The target was a zinc ribbon domain-containing protein from Methanocorpusculaceae.

Target sequence: MALLVKNLFCRGCGSPLKAKEADLILFCPACKKTMEFLDTDVGDVVPHIFAPKSENKDLVYLPFWRIDADINVTHCDTVGGFLRITKKPMRGLCNFYVCAADLMPRRTAGWNLEFSRSMPKAPEISDFRRAPHYPVVKNSKTAEKDAEFLFLKHEIDLSGTLQDIEYSFAVRGHELYYIPFIRRGDDLSPAV

Starting minibinder sequence: MKYEIPEEIVKDERRLKFKFLQIVDLLKKESKSFREFKEKFEKVSEENYKKVKDEKLKERFLEVKKLAKRFMIQDADDFDDDFEELIR

Co-folded model of the target and the binder:
């Protein structure tokens, strides 16, 4: 599927926006603001950049949407199930991390689930400090749909006997996070 | 029957999402290769799709199937025959 790219302008100042081909994240050099191209329009987004554990020349940054959702489960049907004690149910206000880079789902699935279950503590920094970053190819709306499936995947993994679930999944917001990774050849590993 | 998606489930998008993921999980456990897993997922999906009569429900079914397929592809690393052509 090819993206149709229009000339896009900053909502704040009217200056032309800059983006690399395929990147849904646009930058206004005049305002120093970041925006997401969503459908046919642009909207403000504030990027967050996590600091790496240590300096490394092989650092790259992968984009993740953090989807904030309020989860209420009103009914679960189970059949004499075993629960994994080390994993907790996702209830109430939860944060889901969905990789937005152009990588195969099999590469990102583990990161999405692990970061959504427990995001490592890391301070934020103000820029990439000359490290490269991957373009964002998955928009925030698609990420919201993926976040609901991450919740369901987590609940299925928590109990192998879960037969049905009645729930609400109310998206409260989304934020863009760049998470540092060490890239060595084809291998990518989290650096947080 | 365990892979049947009754009309009442198709009418409730959230139950449909859960049912599809449950089917993905069950088919993964039954399959010896990703090729077999993908083939079974497509067959089960098609058999249930044929039973859906309402056009709005057909659209919902296909949308949820697309989402569930992305989750099926995420499990490709659990199999030895993980070819790019199989996970398109």
């Amino acid at each position: 599927m090819a993206l149709l790219v229009k000339n896009l302008f900053c909502r704040g100042c009217g200056s032309p926006l800059k983006a690399k081909e395929a990147d849904l994240i646009l930058f206004c050099p005049a305002c120093k603001k970041t925006m997401e191209f969503l459908d046919t329009d642009v909207g403000d987004v504030v990027p967050h950049i996590f600091a790496p554990k240590s300096e490394n020349k092989d650092l790259v940054y992968l984009p993740f949407w953090r989807i904030d959702a309020d989860i209420n489960v009103t009914h679960c049907d189970t059949v004499g199930g075993f629960l994994r004690i080390t994993k907790k149910p996702m209830r109430g206000l939860c944060n889901f991390y969905v990789c937005a880079a152009d990588l195969m789902p099999r590469r990102t699935a583990g990161w999405n689930l692990e970061f959504s279950r427990s995001m490592p503590k890391a301070p934020e920094i103000s820029d990439f400090r000359r490290a490269p970053h991957y373009p964002v190819v998955k928009n925030s709306k698609t990420a919201e749909k993926d976040a609901e499936f991450l919740f369901l995947k987590h609940e299925i993994d928590l109990s192998g006997t879960l037969q049905d679930i009645e729930y609400s999944f109310a998206v409260r917001g989304h934020e863009l996070y760049y998470i540092p990774f060490i890239r060595r050849g084809d291998d990518l590993s989290p650096a947080v | 029957m365990k892979y049947e998606i009754p009309e009442e489930i198709v009418k409730d998008e959230r139950r449909l999402k859960f049912k599809f993921l449950q089917i993905v999980d069950l088919l993964k456990k039954e399959s010896k290769s990703f090729r077999e897993f993908k083939e079974k997922f497509e067959k089960v999906s098609e058999e249930n799709y044929k039973k859906v009569k309402d056009e709005k429900l057909k659209e919902r079914f296909l949308e949820v199937k697309k989402l569930a397929k992305r989750f099926m592809i995420q499990d490709a690393d659990d199999f030895d025959d993980d070819f790019e052509e199989l996970i398109r």

All structures and binding outcomes described here were computed, not measured in experiments.

## L67F in helix 4

L67F was predicted to be tolerated, with no real gain, so the starting design remained the parent. The binder's leucine had rested against target K145 and F149, and the larger ring also reached target T142 and D146. Elsewhere, binder F83 came into contact with target R106. Covering more of this largely polar stretch of target helix apparently added little.

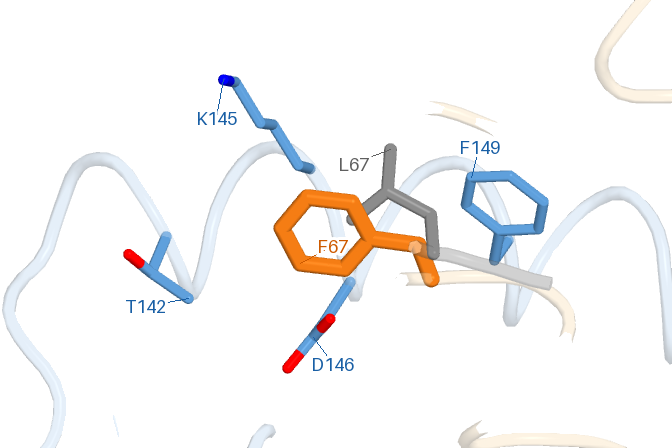
L67F beside target T142, K145, D146 and F149, with the old side chain in gray, the new one in orange and target residues in blue. Only one of the repeated predictions is pictured each time, with dashes for its possible hydrogen bonds; some don't hold up in repeat predictions, and the text doesn't count them.

## R15H in helix 2

R15H left predicted binding essentially unchanged and was not kept. Arginine had formed a salt bridge with target D164, whereas histidine lay against E166, on the same target strand, and hydrogen-bonded to it. Binder D25 also ended up near the like-charged target D157. One polar contact with the strand seemed to substitute for another.

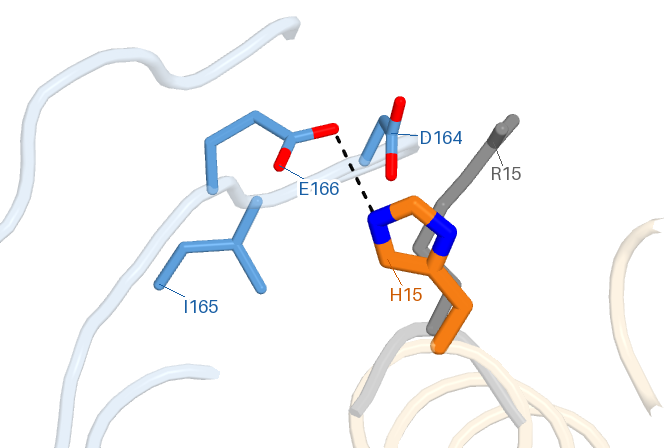
R15H with target D164, I165 and E166.

## D77F in a loop

D77F scored about level with the parent, which stayed in place. The aspartate's salt bridge to target R106 disappeared, while phenylalanine lay across target M104, P105 and R106 and hydrogen-bonded to R106 through its own backbone. These additions may have offset the lost charge pair.

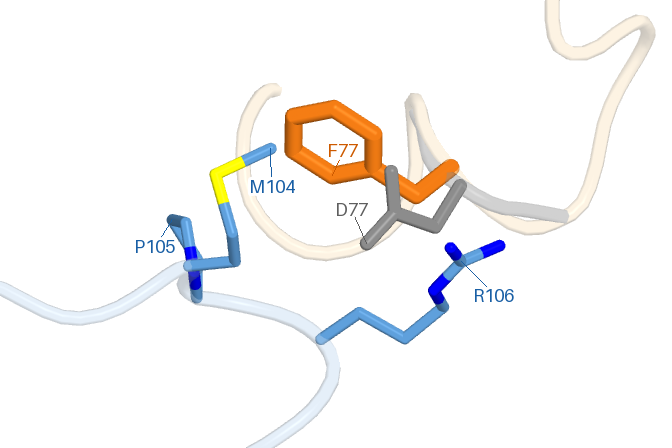
D77F near target M104, P105 and R106, with the old binder superimposed on the new pose.

## R14M in helix 2

With R14M, the modelled interaction was about as strong as before, and the mutation was set aside. Arginine had touched target Y167 and S168 and hydrogen-bonded to the Y167 backbone. Methionine, whose side chain has no hydrogen-bond donor, kept only the packing against Y167. Binder F83 again met target R106.

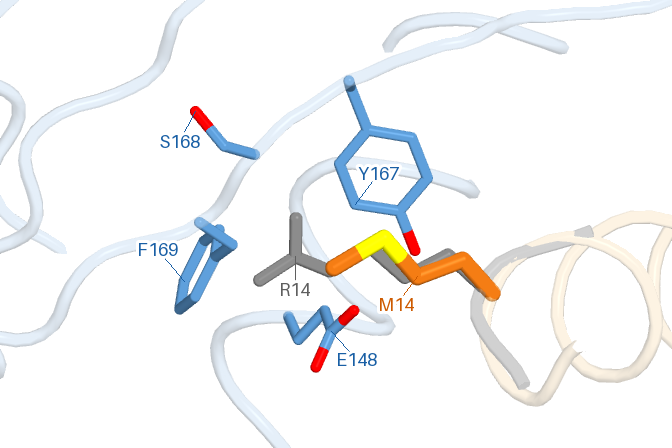
R14M with target E148, Y167, S168 and F169.

## D77E in a loop

D77E was predicted to be neutral and was not carried forward. Glutamate preserved the negative charge and still touched target R106, but the longer side chain no longer formed the salt bridge. Together with D77F, this suggested that the bridge contributed little.

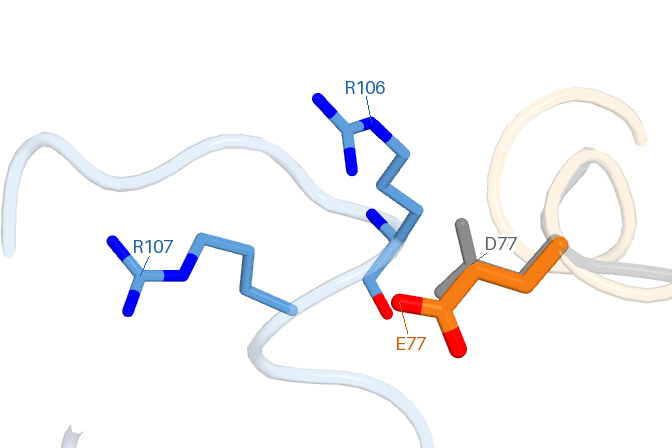
D77E with target R106 and R107.

## R14N in helix 2

R14N was predicted to stabilize the complex, and this mutant became the parent. Asparagine retained both the packing against target Y167 and the hydrogen bond to its backbone, giving up the contact with target S168. Binder F83 reached target R106, although that had also happened in mutants that brought no benefit. A plausible reading was that the short amide made the hydrogen bond with less flexibility to lose than arginine, while methionine could not make it at all.

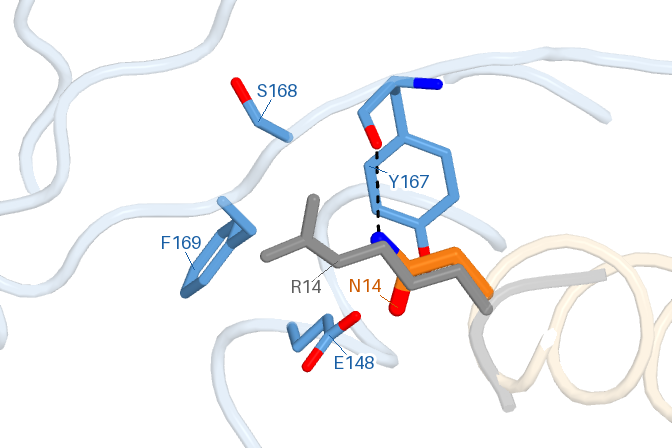
R14N with target E148, Y167, S168 and F169.

## L21V in helix 2

Predicted binding was stronger with L21V, which joined R14N in the parent. Leucine had contacted target F149 and L152, and valine, though smaller, touched I156 as well. Binder D25 gained a salt bridge to target K153, binder F71 packed against that lysine, and binder Q74 hydrogen-bonded to target D146 while leaving target A109. The bridge from binder D77 to target R106 was lost. The compact side chain probably let the binder's helices settle more favorably against the target helix.

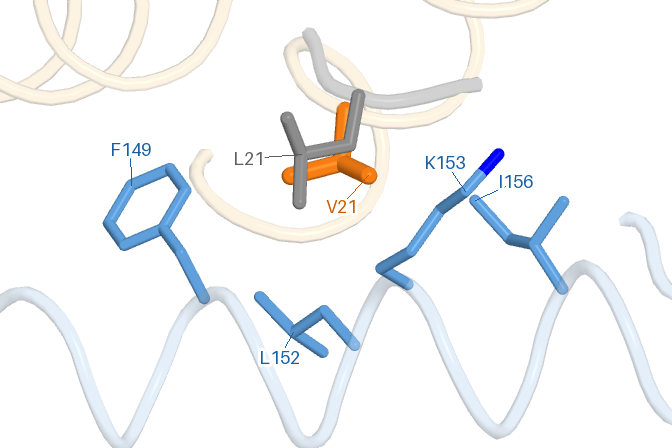
L21V with target F149, L152, K153 and I156.

## V21W in helix 2

V21W was predicted to be severely damaging, so valine stayed. Tryptophan touched target F149, L152 and I156, as valine had, and extended to K153. That target lysine lost its salt bridge with binder D25 and its contact with binder F71. D25 also moved clear of the like-charged target D157, but any relief was insufficient. The bulky indole appeared to crowd out its neighbors, consistent with the advantage of valine over leucine.

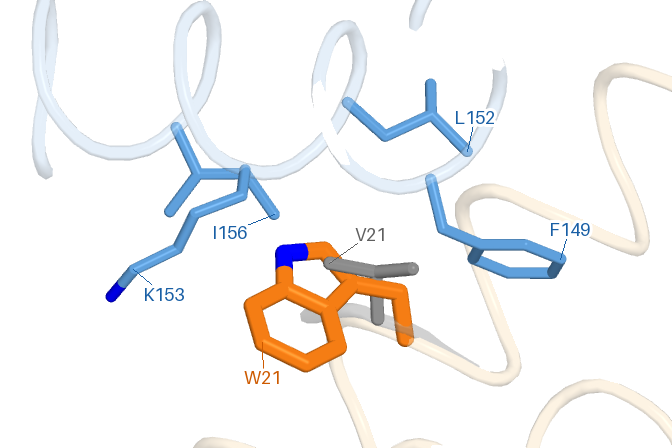
V21W with target F149, L152, K153 and I156.

## Q74T in helix 4

The Q74T mutant was inferior by the score and was dropped. Threonine kept the contact with target P105 but lost glutamine's hydrogen bond to target D146. Although also polar, it was probably too short to span the gap between the target's proline and aspartate.

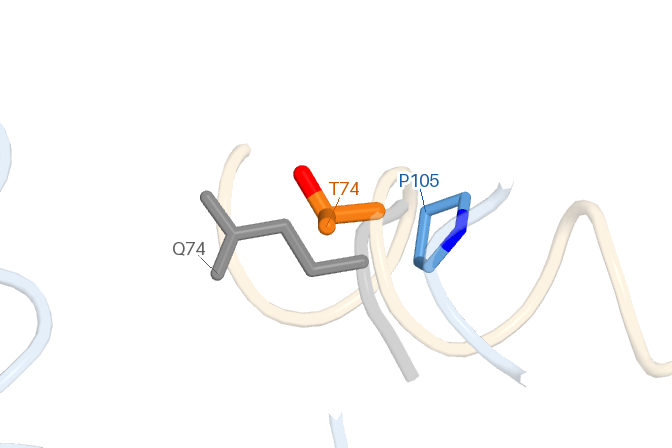
Q74T near target P105, with the old binder superimposed on the new pose.

## F18H in helix 2

F18H made the modelled interaction much weaker, and phenylalanine was retained. Its ring had sat between target helix residues L152 and I156 and the target segment comprising L162, Q163, D164 and I165. Histidine no longer reached L162 or Q163. Farther away, binder Q74 exchanged its hydrogen bond to target D146 for contact with target A109, and binder D77 regained its bridge to target R106. A smaller, more polar ring likely filled this mostly hydrophobic site poorly and was harder to strip of water.

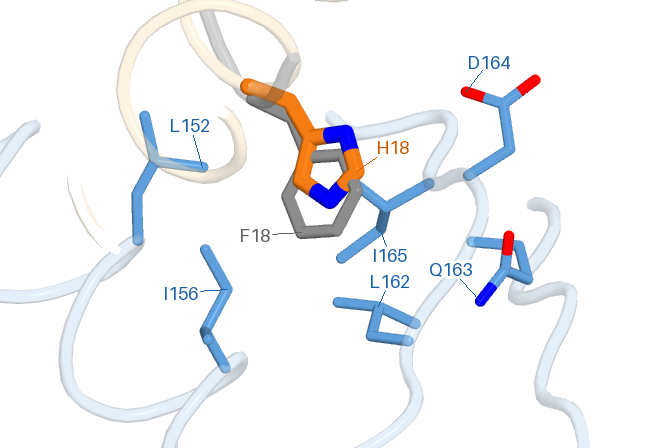
F18H with target L152, I156, L162, Q163, D164 and I165.

## F83Y in helix 5

F83Y was predicted to be advantageous, making R14N/L21V/F83Y the parent. Tyrosine preserved the ring's contacts with target M104 and R106 and added a hydrogen bond to the R106 backbone. Binder I87 came to rest against target P105, while binder D77 drew away from target R106. The hydroxyl was the likely source of the gain, since it supplied a polar anchor without sacrificing aromatic packing.

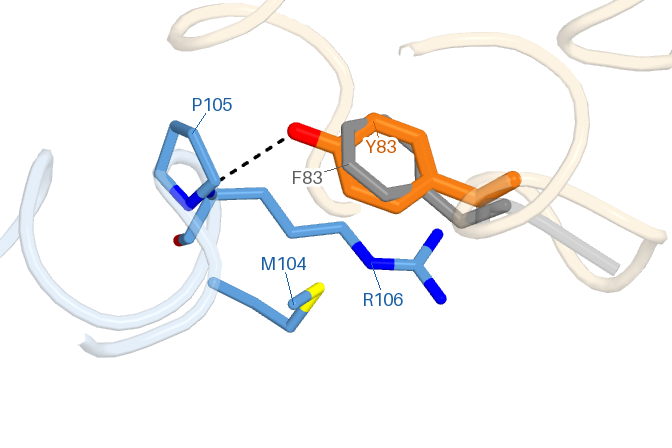
F83Y with target M104, P105 and R106.

## K17R in helix 2

K17R was predicted to destabilize the complex substantially and was rejected. Like lysine, arginine lay against target E148 and F149 and formed a salt bridge with E148, so the local contacts did not explain the result. At a distance, the hydrogen bonds from binder Q74 to target D146 and from binder Y83 to target R106 disappeared, as did binder E84's contact with target M104. New packing against target L150, A109 and R106 did not compensate. The broader charged group may have shifted how the binder sat.

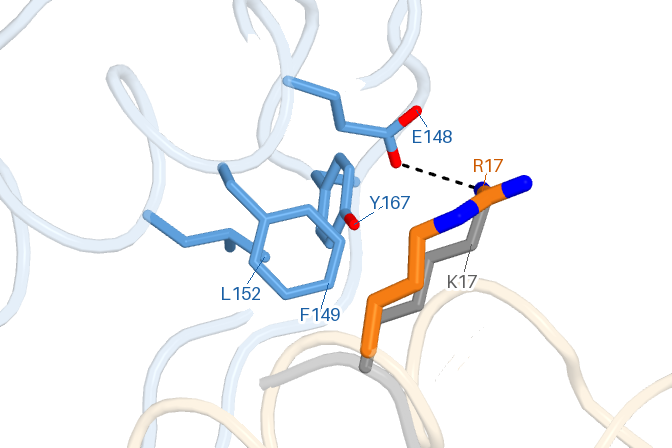
K17R with target E148, F149, L152 and Y167.

## A76F in a loop

A76F was far inferior by the score, leaving the parent unchanged. Alanine had only grazed target R106, and phenylalanine found no consistent partner on the target. Nearby, binder I73 left target P105, binder Q74 lost its hydrogen bond to target D146, and binder D75 lost its salt bridge to target K153. Binder F71 and F79 did gain contacts with target L150 and P105, respectively. The harm seemed indirect, perhaps because the large ring disturbed the loop and the end of helix 4.

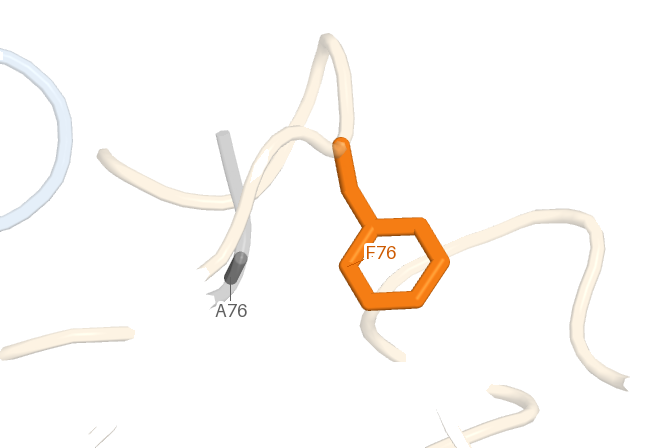
A76F, with the old binder superimposed on the new pose and no target residue near enough to draw.

## E84F in helix 5

Predicted binding was much weaker with E84F, and glutamate was kept. Both side chains touched target M104, so the ring acquired no new partner. Binder I87 lost its contact with target P105, while binder D77 returned to target R106. These modest changes did not readily account for so large a loss, though leaving a hydrophobic ring partly exposed may have contributed.

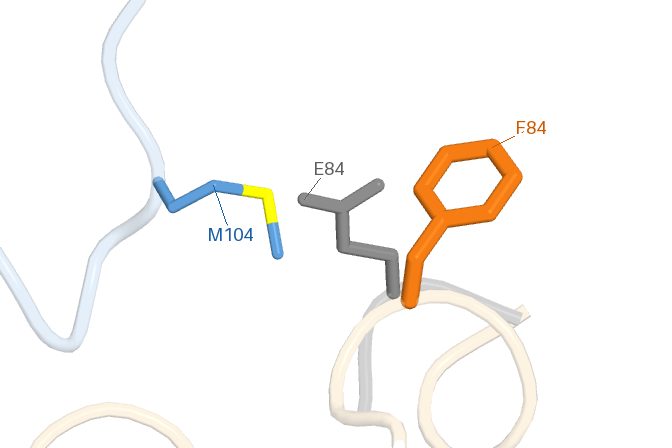
E84F with target M104.

## N14L in helix 2

N14L was predicted to be highly damaging and was not adopted. Leucine, similar to asparagine in size, still touched target Y167 but could not hydrogen-bond to its backbone. Binder R15, Q74 and E84 also lost their respective interactions with target E166, D146 and M104, while binder D77 and I87 picked up target R106 and M104. The result supported a role for the short polar side chain. Methionine had lacked the same bond without penalty, but it had been compared with the less favorable arginine, in an earlier parent.

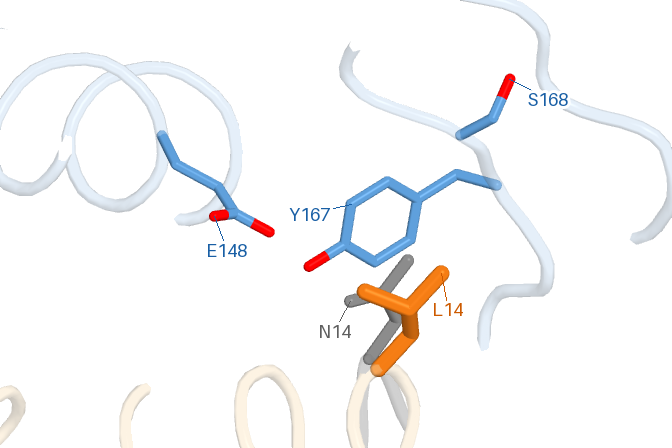
N14L with target E148, Y167 and S168.

## R70D in helix 4

R70D made no appreciable difference to predicted binding, and the parent kept arginine. That side chain had formed a salt bridge with target D146 while lying close to the positive target K138. Aspartate made no lasting target contact, so an attraction and a repulsion may have been removed together. Binder Q74 also lost its hydrogen bond to D146, which cautioned against blaming other mutants' losses on that bond alone.

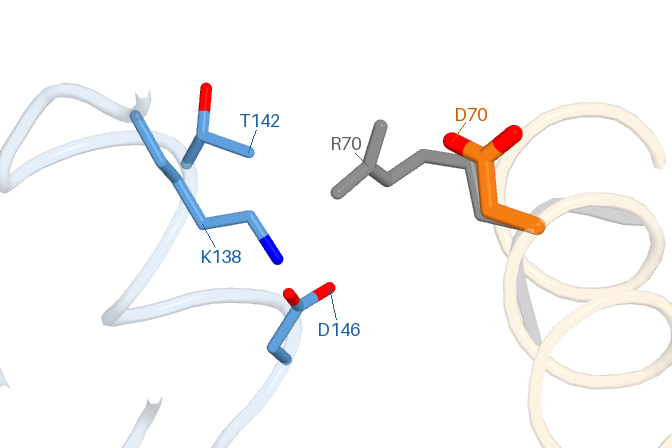
R70D with target K138, T142 and D146.

## R70V in helix 4

The modelled interaction became far weaker with R70V, which was discarded. Valine touched target P105 in place of bridging to target D146. Binder Q74 again lost its hydrogen bond, but this time binder D25 also lost its bridge to target K153, and binder R15 left target E166. Salt bridges from binder E63 and D77 to target K145 and R106 returned, as did binder Q74's contact with target A109. Because aspartate had been tolerated, the missing arginine was an unlikely explanation. The branched, nonpolar valine may instead have altered the seating of helix 4.

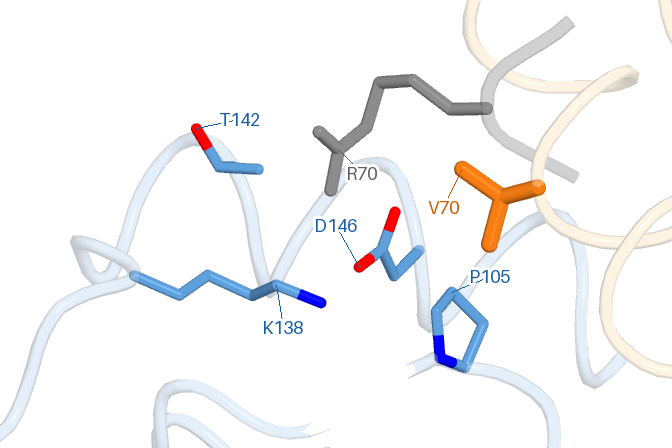
R70V with target P105, K138, T142 and D146.

## The final design

The best design was R14N/L21V/F83Y, which was far superior to the start by the score and had a confidently predicted interface.

Final sequence: MKYEIPEEIVKDENRLKFKFVQIVDLLKKESKSFREFKEKFEKVSEENYKKVKDEKLKERFLEVKKLAKRFMIQDADDFDDDYEELIR

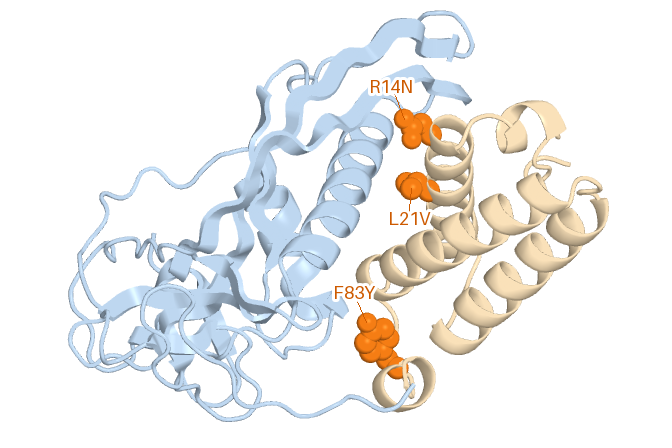
The whole final complex, with the target in pale blue, the binder in pale orange and the side chains changed by R14N/L21V/F83Y as orange spheres.

## What the predictions favored

The predictions favored close hydrophobic packing against target F149, L152 and I156 and the adjacent strand. Binder position 18 did better with a nonpolar aromatic ring than with histidine, and position 21 did best with a compact valine. Binder L67 and F71 covered more of target F149. Around this core, binder K17 paired with target E148, and binder D25 and D75 with target K153.

Toward the edges, the models favored polar groups of suitable reach: asparagine at binder position 14 for the target Y167 backbone, tyrosine at 83 for the target R106 backbone, and glutamine at 74 between target P105 and D146. Binder positions 15, 67 and 77 accepted the replacements tried without benefit, and position 70 tolerated a charge reversal.

On the binder, the predictions argued against bulky aromatics at 21, 76 and 84, histidine at 18, leucine at 14, valine at 70, threonine at 74 and even the conservative arginine at 17. They favored a snug nonpolar core flanked by hydrogen bonds to the target's backbone.